Q: The target is a MarR family transcriptional regulator from the Rhizobium/Agrobacterium group, with this sequence: MHWRPSHPTELGAFATMTLNQIFGNPMEGETSSARVKQVTIMMLVGRLHGDGKPIALTPLVEITGLHRTAVARSMRFLVKRGLLVEEMGKNPMGRGTARQFEIFPAFIQTLKLFMGDPVQHGK

The starting binder, a 77-residue miniprotein, reads: EKEERRRFEELFEMLYKELEKLVMEVMEKMKKHGDDGDDDEDDPDDDDDSPDFDKLEKILKKFSKMFSDLFEEEEQQ

Backbone model:
Amino acid sequence: MHWRPSHPTELGAFATMTLNQIFGNPMEGETSSARVKQVTIMMLVGRLHGDGKPIALTPLVEITGLHRTAVARSMRFLVKRGLLVEEMGKNPMGRGTARQFEIFPAFIQTLKLFMGDPVQHGK
Amino acid sequence: EKEERRRFEELFEMLYKELEKLVMEVMEKMKKHGDDGDDDEDDPDDDDDSPDFDKLEKILKKFSKMFSDLFEEEEQQ
Repeated sequence: MHWRPSHPTELGAFATMTLNQIFGNPMEGETSSARVKQVTIMMLVGRLHGDGKPIALTPLVEITGLHRTAVARSMRFLVKRGLLVEEMGKNPMGRGTARQFEIFPAFIQTLKLFMGDPVQHGK
Repeated sequence: EKEERRRFEELFEMLYKELEKLVMEVMEKMKKHGDDGDDDEDDPDDDDDSPDFDKLEKILKKFSKMFSDLFEEEEQQ
């Protein structure tokens, strides 16, 4: 099943790691606008993922109203940070739905460790 | 203790909802300013007239600290 950040601790872990990565690892020359944009887009990525929807430029453009190039740039930064992995789409004819991203598996794994995977401390 | 764990879960949910509201507000600001602001104005002027992004970044950093504190508290269990 898809990991879905619908539980409070999962949502919190996702947000925490996103914020820590972006603010704890500023890229040279990066502005506050760029970091806020990256956080905003990554939070929306988490929502798309939790809804079982594809993580692609087109839905993010529709949700944010930003130009496609701005969304694409933010997605590239998120990939560079190790938060996302870009998968070339099955349809290379356009820049829209053909390009998909996934939350980086190592990030998911770290989230599960952070949360303890709805840990029951009955022992 | 079980209520403490449920209390942590409620706090996480509340913080995440506040973060989502902030994210929606950020999207509205980005849309109104246009996205040509992808240019790196690496001139962080006064945050008063600087894009509201300096203020938004400070709020987001506050959320990061609050989330981290909550997770550290839970892990110490």

Where do they meet?

A: The binder's two helices, joined by an acidic loop, lie against a mostly helical target surface running from Pro8 through Phe23, Val36 and Met43 to Leu66. Every structure and binding effect here comes from prediction, not measurement.

Q: The first design changes binder glutamate 41, a loop residue with no lasting target contact, to aspartate. Which way, if any, would predicted binding move?

A: Upward, making this the running best. Asp41 has no lasting contact either, but binder Asp35 and Asp39 gain salt bridges to target Lys37 and Arg73. The shorter side chain may help the loop settle.

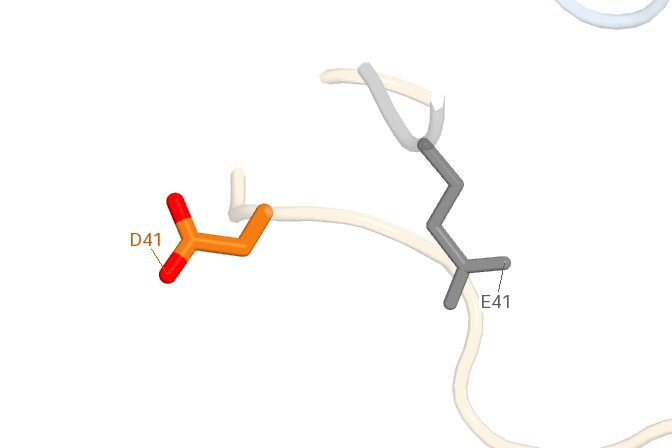
Glutamate 41 to aspartate, with no target residue nearby; close-ups show old side chains gray, new ones orange and target residues blue. Throughout, dashed lines are the polar contacts of just the one model drawn; the description keeps to bonds found in a majority of the models.

Q: In the second helix, leucine 60 to methionine comes with phenylalanine 71 to methionine. Leu60 touches target Leu19, Phe23, Val36 and Val39; Phe71 touches Gly12, Ala13, Thr16 and Phe114. Is this design predicted to bind less well than the running best?

A: No, better binding is predicted, and both changes carry forward. Met60 keeps target Phe23, Val36 and Val39, while Met71 keeps Ala13 and Phe114. Flexible hydrophobic chains may fit more comfortably, though neither change is tested alone.

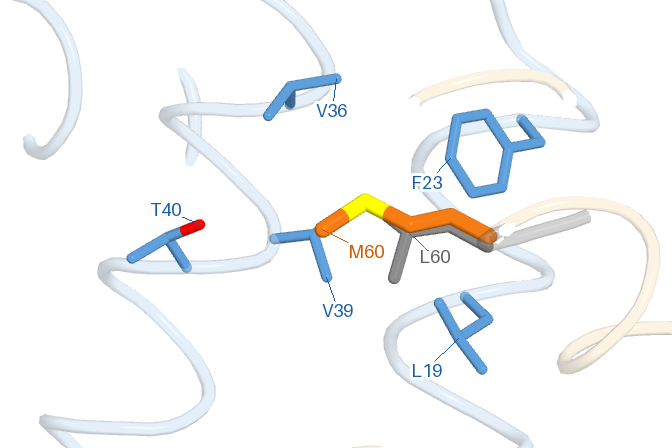
Leucine 60 to methionine beside target Leu19, Phe23, Val36 and Val39.

Q: Next come tyrosine 16 to arginine, aspartate 46 to glutamate, glutamate 57 to aspartate and methionine 71 to glutamine. Tyr16, in the first helix, covers target Leu11, Ala15 and Met43; Glu57 bonds with Ser32 and Arg35; Met71 meets Ala13 and Phe114; Asp46 is free. Is predicted affinity lost?

A: Yes, a great deal, and no reliable binding position emerges. Putting polar groups on nonpolar patches while shortening a salt-bridging side chain could explain it.

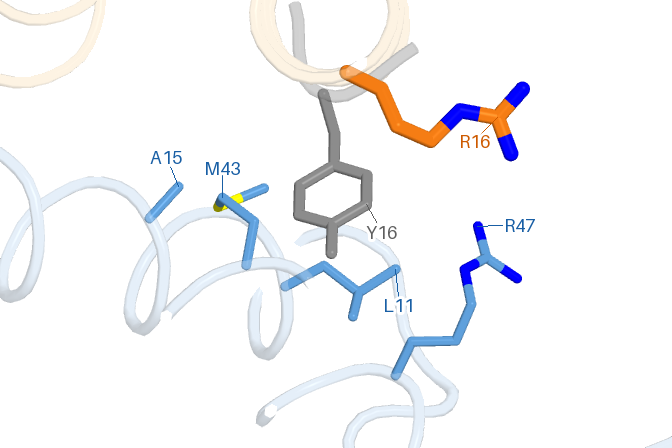
Tyrosine 16 to arginine near target Leu11, Ala15, Met43 and Arg47.

Q: Binder Ser64, in the second helix, touches target Leu19 and hydrogen-bonds to Asn20. What is the predicted effect of serine 64 to arginine?

A: Negative, strongly so. Arg64 still bonds to Asn20 but leaves Leu19, and the binder shifts, its Tyr16 losing target Ala15. In this setting, the longer chain seems hard to accommodate.

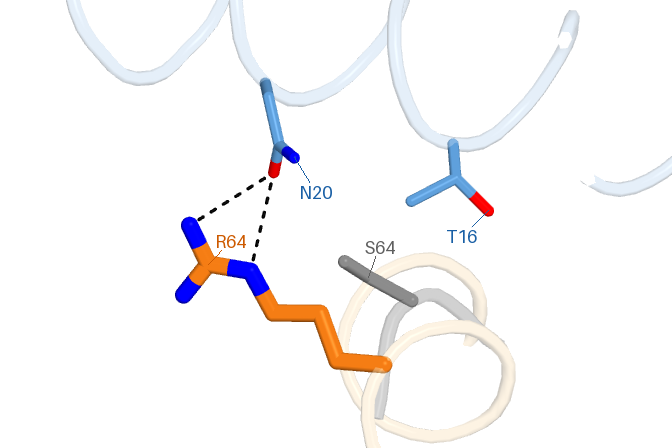
Serine 64 to arginine beside target Thr16 and Asn20.

Q: Take phenylalanine 12 to leucine, methionine 27 to isoleucine, phenylalanine 53 to tyrosine and aspartate 54 to arginine. On the target, Phe12 touches Thr9 and Gly12; Met27 touches Leu44, Ile63 and Thr64; Phe53 touches Ser32, Ser33 and Val36; Asp54 bonds to Ser32. Is this design predicted to be worse?

A: No, it is better, and becomes the running best. Leu12 meets target Pro8 and Thr9, Ile27 meets Thr40, Thr64 and Leu66, Tyr53 reaches Lys37, and Arg54 only grazes Ser32. Binder Lys31 gains a hydrogen bond to target Thr64's backbone. Closer seating there may help, but the credit is shared.

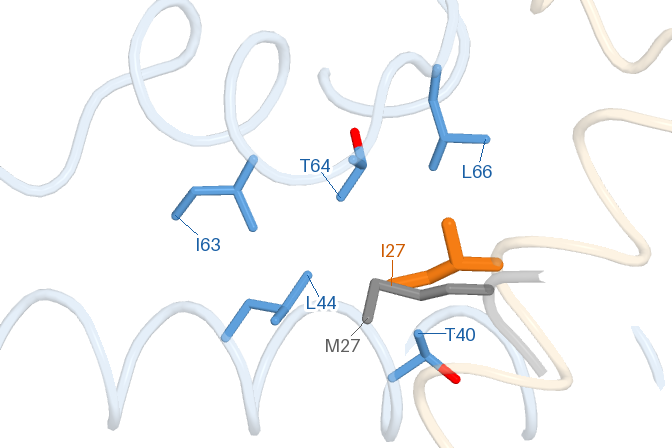
Methionine 27 to isoleucine among target Thr40, Leu44, Thr64 and Leu66.

Q: Now consider tyrosine 16 to histidine, valine 23 to alanine, aspartate 46 to tyrosine and arginine 54 to isoleucine. Tyr16 covers target Leu11, Ala15 and Met43, Val23 touches Thr40 and Met43, Asp46 now pairs with Arg73, and Arg54 skims Ser32. Does the modelled binder hold less well?

A: Yes, less well. His16 and Ala23 both lose target Met43, Tyr46 and Ile54 find no stable partner, and the binder shifts. The smaller side chains probably leave Met43 poorly covered.

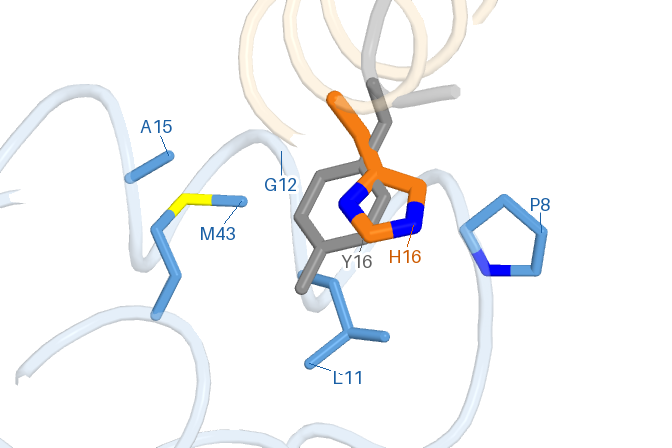
Tyrosine 16 to histidine near target Pro8, Leu11, Ala15 and Met43.

Q: Methionine 30 to asparagine accompanies serine 64 to arginine. Met30, in the first helix, rests against target Lys37 and Leu66, and Ser64 against Leu19 and Asn20. Which way would predicted binding move?

A: Downward. Asn30 keeps only target Leu66, Arg64 holds nothing consistently, and the binder moves. A short polar residue may be a poor substitute for methionine, though the arginine could also be responsible.

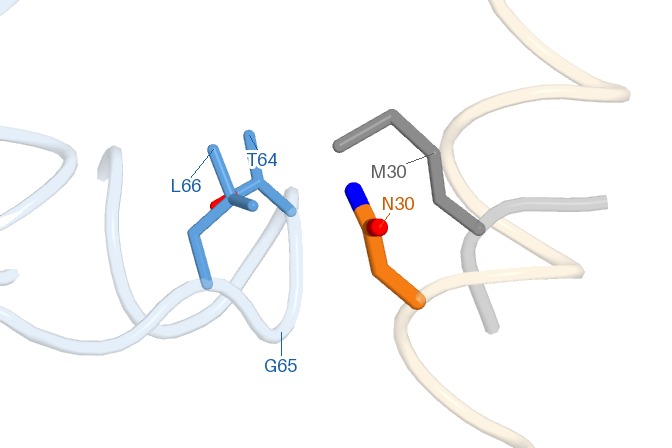
Methionine 30 to asparagine near target Thr64, Gly65 and Leu66.

Q: What about valine 23 to aspartate, aspartate 45 to isoleucine, serine 64 to phenylalanine and serine 68 to glutamate? Val23 meets target Thr40 and Met43, Ser64 meets Leu19 and Asn20, Asp45 brushes Thr31, and Ser68 brushes Thr16 and Asn20. Is weaker binding predicted?

A: Yes, it is predicted to be far weaker, with no dependable bound arrangement. Burying a charge at binder position 23 is likely costly, and Phe64 and Glu68 may crowd the target helix.

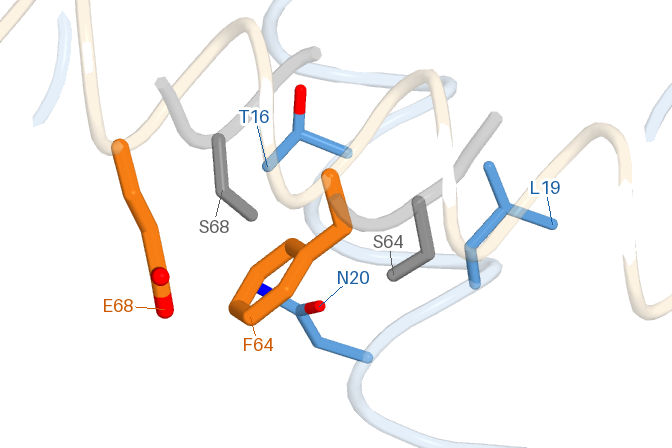
Serine 64 to phenylalanine and serine 68 to glutamate near target Thr16, Leu19 and Asn20.

Q: Tyrosine 16 to methionine joins tyrosine 53 to arginine. Tyr16 lies on target Leu11, Ala15 and Met43, and Tyr53 on Ser33, Val36 and Lys37. Does the design lose predicted affinity?

A: Yes, heavily. Met16 loses target Met43, Arg53 touches only Ser32, and the binder is displaced. Broad rings may suit these patches better, and target Arg35 and Lys37 may repel the arginine.

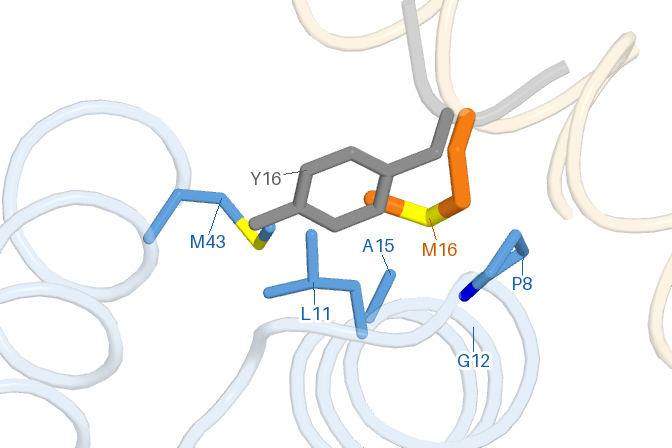
Tyrosine 16 to methionine near target Leu11, Gly12, Ala15 and Met43.

Q: In the loop, aspartate 47 to proline comes with aspartate 49 to threonine. Asp47 bonds with target Thr31, Ser33 and Lys37, while Asp49 grazes Ser32. What is the predicted effect?

A: Neutral, so the running best stands. Neither replacement keeps a regular contact. These exposed bonds may be worth little when water competes for them.

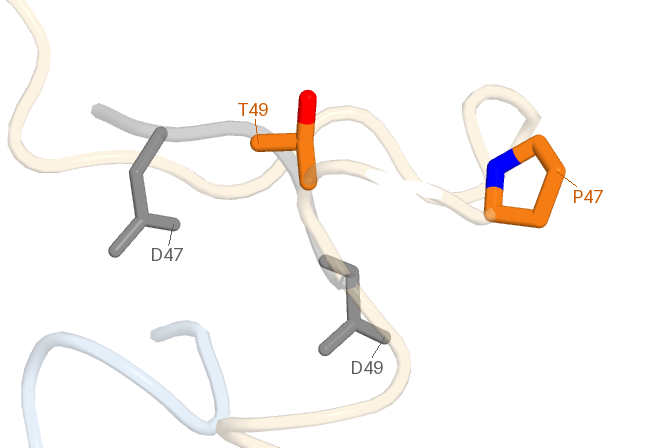
Aspartate 47 to proline and aspartate 49 to threonine, with no target residue close by.

Q: Consider aspartate 41 to glutamate, aspartate 46 to leucine, aspartate 47 to isoleucine and lysine 61 to arginine. Asp41 and Asp46 now both engage target Arg73, Asp47 engages Thr31, Ser33 and Lys37, and Lys61 leans on Phe23. Is predicted binding worse?

A: No, it is equivalent, and the changes are dropped. Leu46 and Ile47 give up their bonds, but Glu41 forms a salt bridge with target Arg73, perhaps compensating. Arg61 keeps Phe23, though close to the like-charged Arg35.

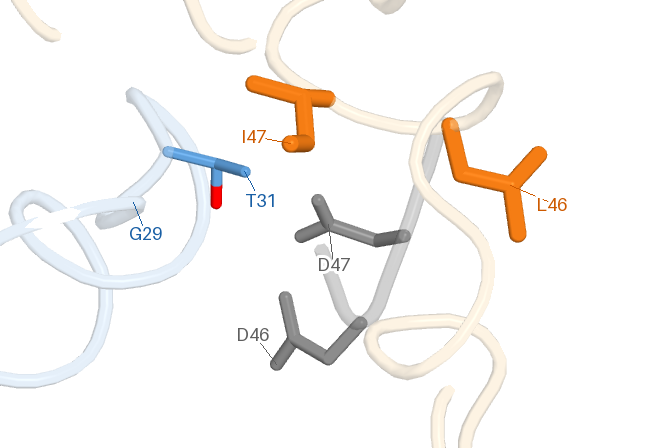
Aspartate 47 to isoleucine and aspartate 46 to leucine near target Gly29 and Thr31.

Q: Leucine 12 to isoleucine is paired with aspartate 35 to methionine. Leu12 touches target Pro8 and Thr9, and Asp35 pairs with Lys37. Is the design expected to bind less well?

A: No, about as well, and the running best stays. Ile12 meets target Pro8 and Gly12, a similar nonpolar fit. Met35 loses the salt bridge, which again suggests that individual loop bonds are dispensable.

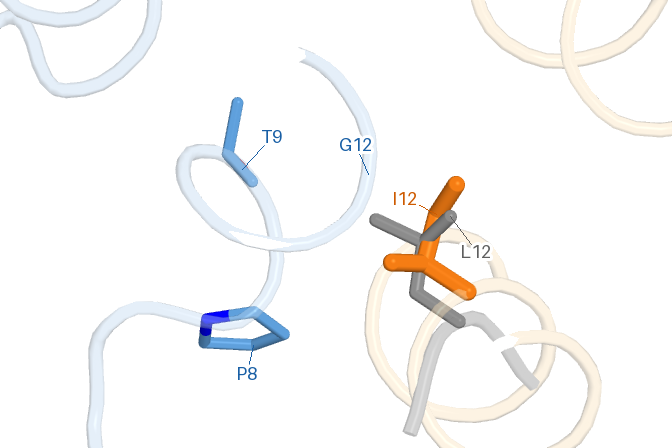
Leucine 12 to isoleucine beside target Pro8, Thr9 and Gly12.

Q: Next are leucine 12 to glutamate, valine 23 to isoleucine, lysine 31 to arginine and leucine 56 to valine. On the target, Leu12 meets Pro8 and Thr9, Val23 meets Thr40 and Met43, Lys31 bonds to Thr64's backbone, and Leu56 touches Val36. Where would predicted binding move?

A: It stays about level, so nothing is kept. Glu12 hydrogen-bonds to target Thr9, Arg31 switches to the backbone of Glu62 and Ile63, and Ile23 and Val56 keep their predecessors' partners. Position 12 may be exposed enough to tolerate charge.

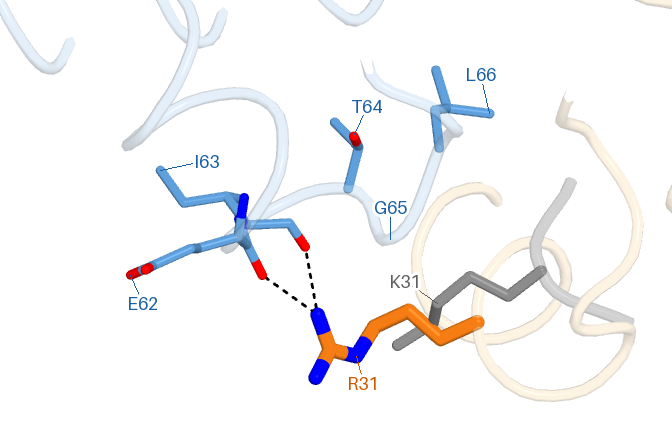
Lysine 31 to arginine beside target Glu62, Ile63 and Thr64.

Q: Suppose valine 26 to isoleucine, aspartate 36 to threonine, aspartate 45 to asparagine and leucine 56 to methionine. Val26 touches target Val36 and Thr40, Asp36 contacts His67 and Thr69, Asp45 skims Thr31, and Leu56 touches Val36. Is weaker binding expected?

A: No, comparable binding is expected, leaving the running best unchanged. Thr36 and Asn45 let go, while Ile26 and Met56 preserve the nonpolar contacts, which probably matter more.

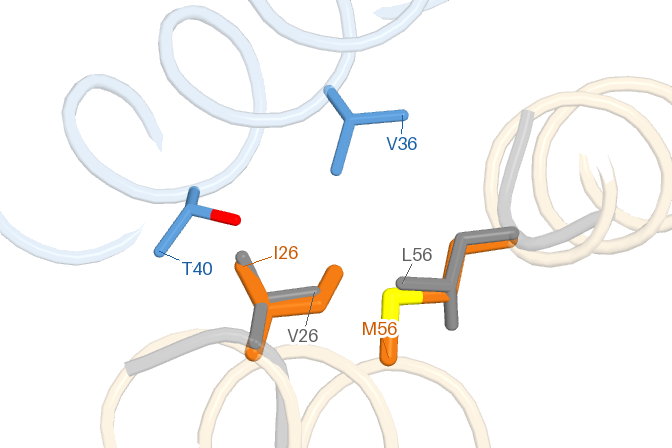
Valine 26 to isoleucine and leucine 56 to methionine against target Val36 and Thr40.

Q: Methionine 30 to aspartate comes with aspartate 41 to tryptophan. Met30 touches target Lys37 and Leu66, and Asp41 makes a backbone hydrogen bond with Arg73. Is predicted affinity lost?

A: Yes, it is. Asp30 keeps target Leu66 but forms no salt bridge with Lys37, and Trp41 finds no lasting partner. Binder Ile27 and Lys31 also lose Leu66, so methionine may support that whole nonpolar cluster.

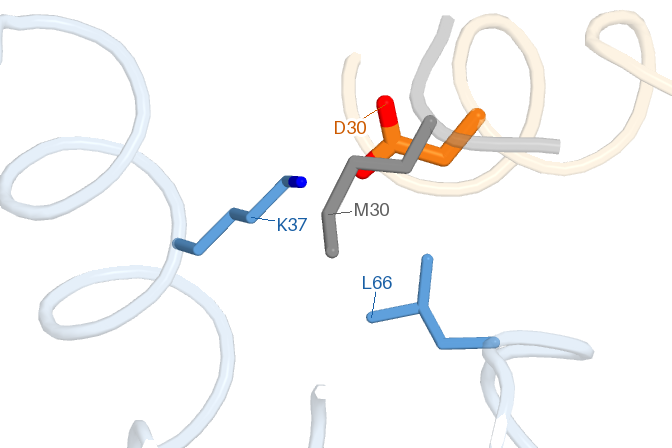
Methionine 30 to aspartate near target Lys37 and Leu66.

Q: Take aspartate 43 to leucine, aspartate 47 to proline, serine 64 to arginine and glutamate 74 to leucine. Asp43 bonds with target Arg73, Asp47 with Thr31, Ser33 and Lys37, and Ser64 with Asn20 while touching Leu19; Glu74 is free. What is the predicted effect?

A: Positive; this becomes the running best. Arg64 lies along target Leu19, Asn20 and Phe23, still bonding to Asn20. Leu43 and Leu74 merely brush Thr31 and Thr9, and Pro47 is disengaged. Arginine 64 featured in two designs predicted to be weaker, so its fit seems to depend on the surrounding sequence; the contacts don't reveal how.

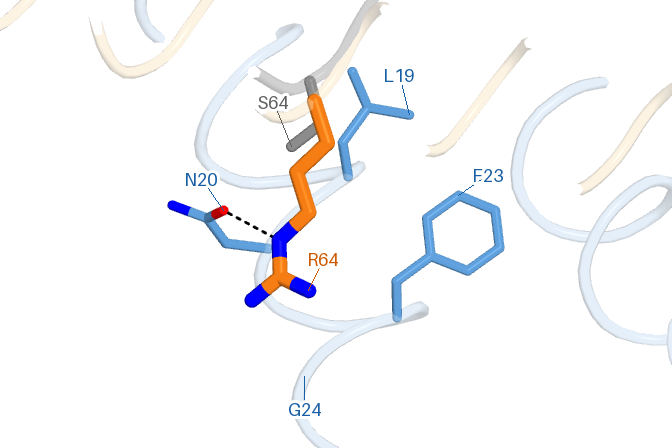
Serine 64 to arginine beside target Leu19, Asn20 and Phe23.

Q: Aspartate 40 to threonine accompanies phenylalanine 67 to methionine. Asp40 is free in the loop, while Phe67, in the second helix, covers target Gly12, Ala15, Thr16 and Leu19. Is predicted binding worse?

A: Yes, it is worse. Thr40 remains free, Met67 slides toward target Ala13 and Phe114, and the binder shifts, its Glu57 losing target Ser32. A flat ring probably fills the hollow over the small Gly12 and Ala15 better.

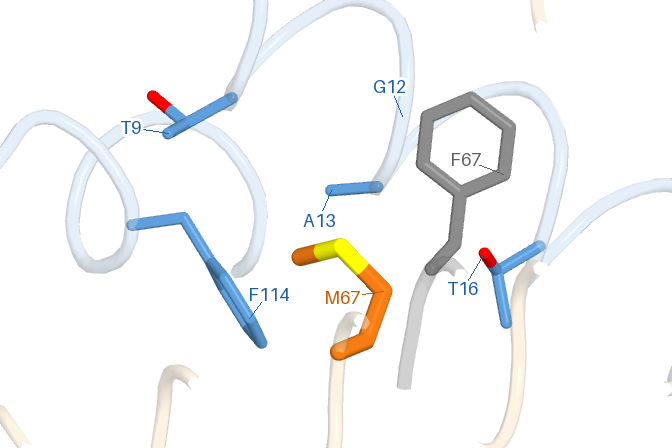
Phenylalanine 67 to methionine near target Gly12, Ala13, Thr16 and Phe114.

Q: Which design is best overall?

A: The one that adds Leu43, Pro47, Arg64 and Leu74 to the earlier Asp41, Met60, Met71, Leu12, Ile27, Tyr53 and Arg54. It has a confidently modelled interface and is predicted to bind far better than the start: EKEERRRFEELLEMLYKELEKLVMEVIEKMKKHGDDGDDDDDLPDDPDDSPDYRKLEKIMKKFRKMFSDLMEELEQQ

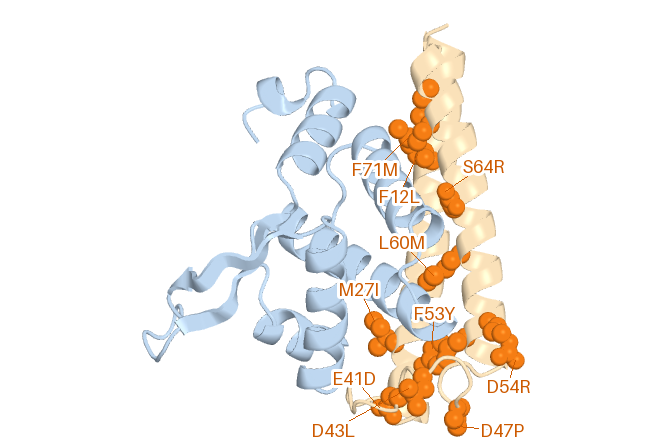
The final complex, with the target pale blue, the binder pale orange and side chains that differ from the start as orange spheres.

Q: What does this target want from a binder?

A: The predictions favor a nonpolar face spanning both helices, though most positions were changed only in groups. They favor aromatic rings at binder position 16 over target Leu11, Ala15 and Met43, at 53 over Val36, and at 67 over Gly12 and Ala15. Aliphatic side chains suit binder positions 23, 26, 27 and 30, along the target surface from Val36 to Leu66, and 56, 60 and 71 in the second helix.

Around that core, the favored design pairs binder Glu20 with target Arg47, Glu57 with Ser32 and Arg35, and Lys31 with Thr64's backbone. Arginine at 64 can engage target Asn20 and Phe23, but only in a compatible sequence. Binder position 12 and much of the loop appear tolerant. The predictions argue against giving up the rings, shrinking or charging position 23, and putting short polar residues at position 30.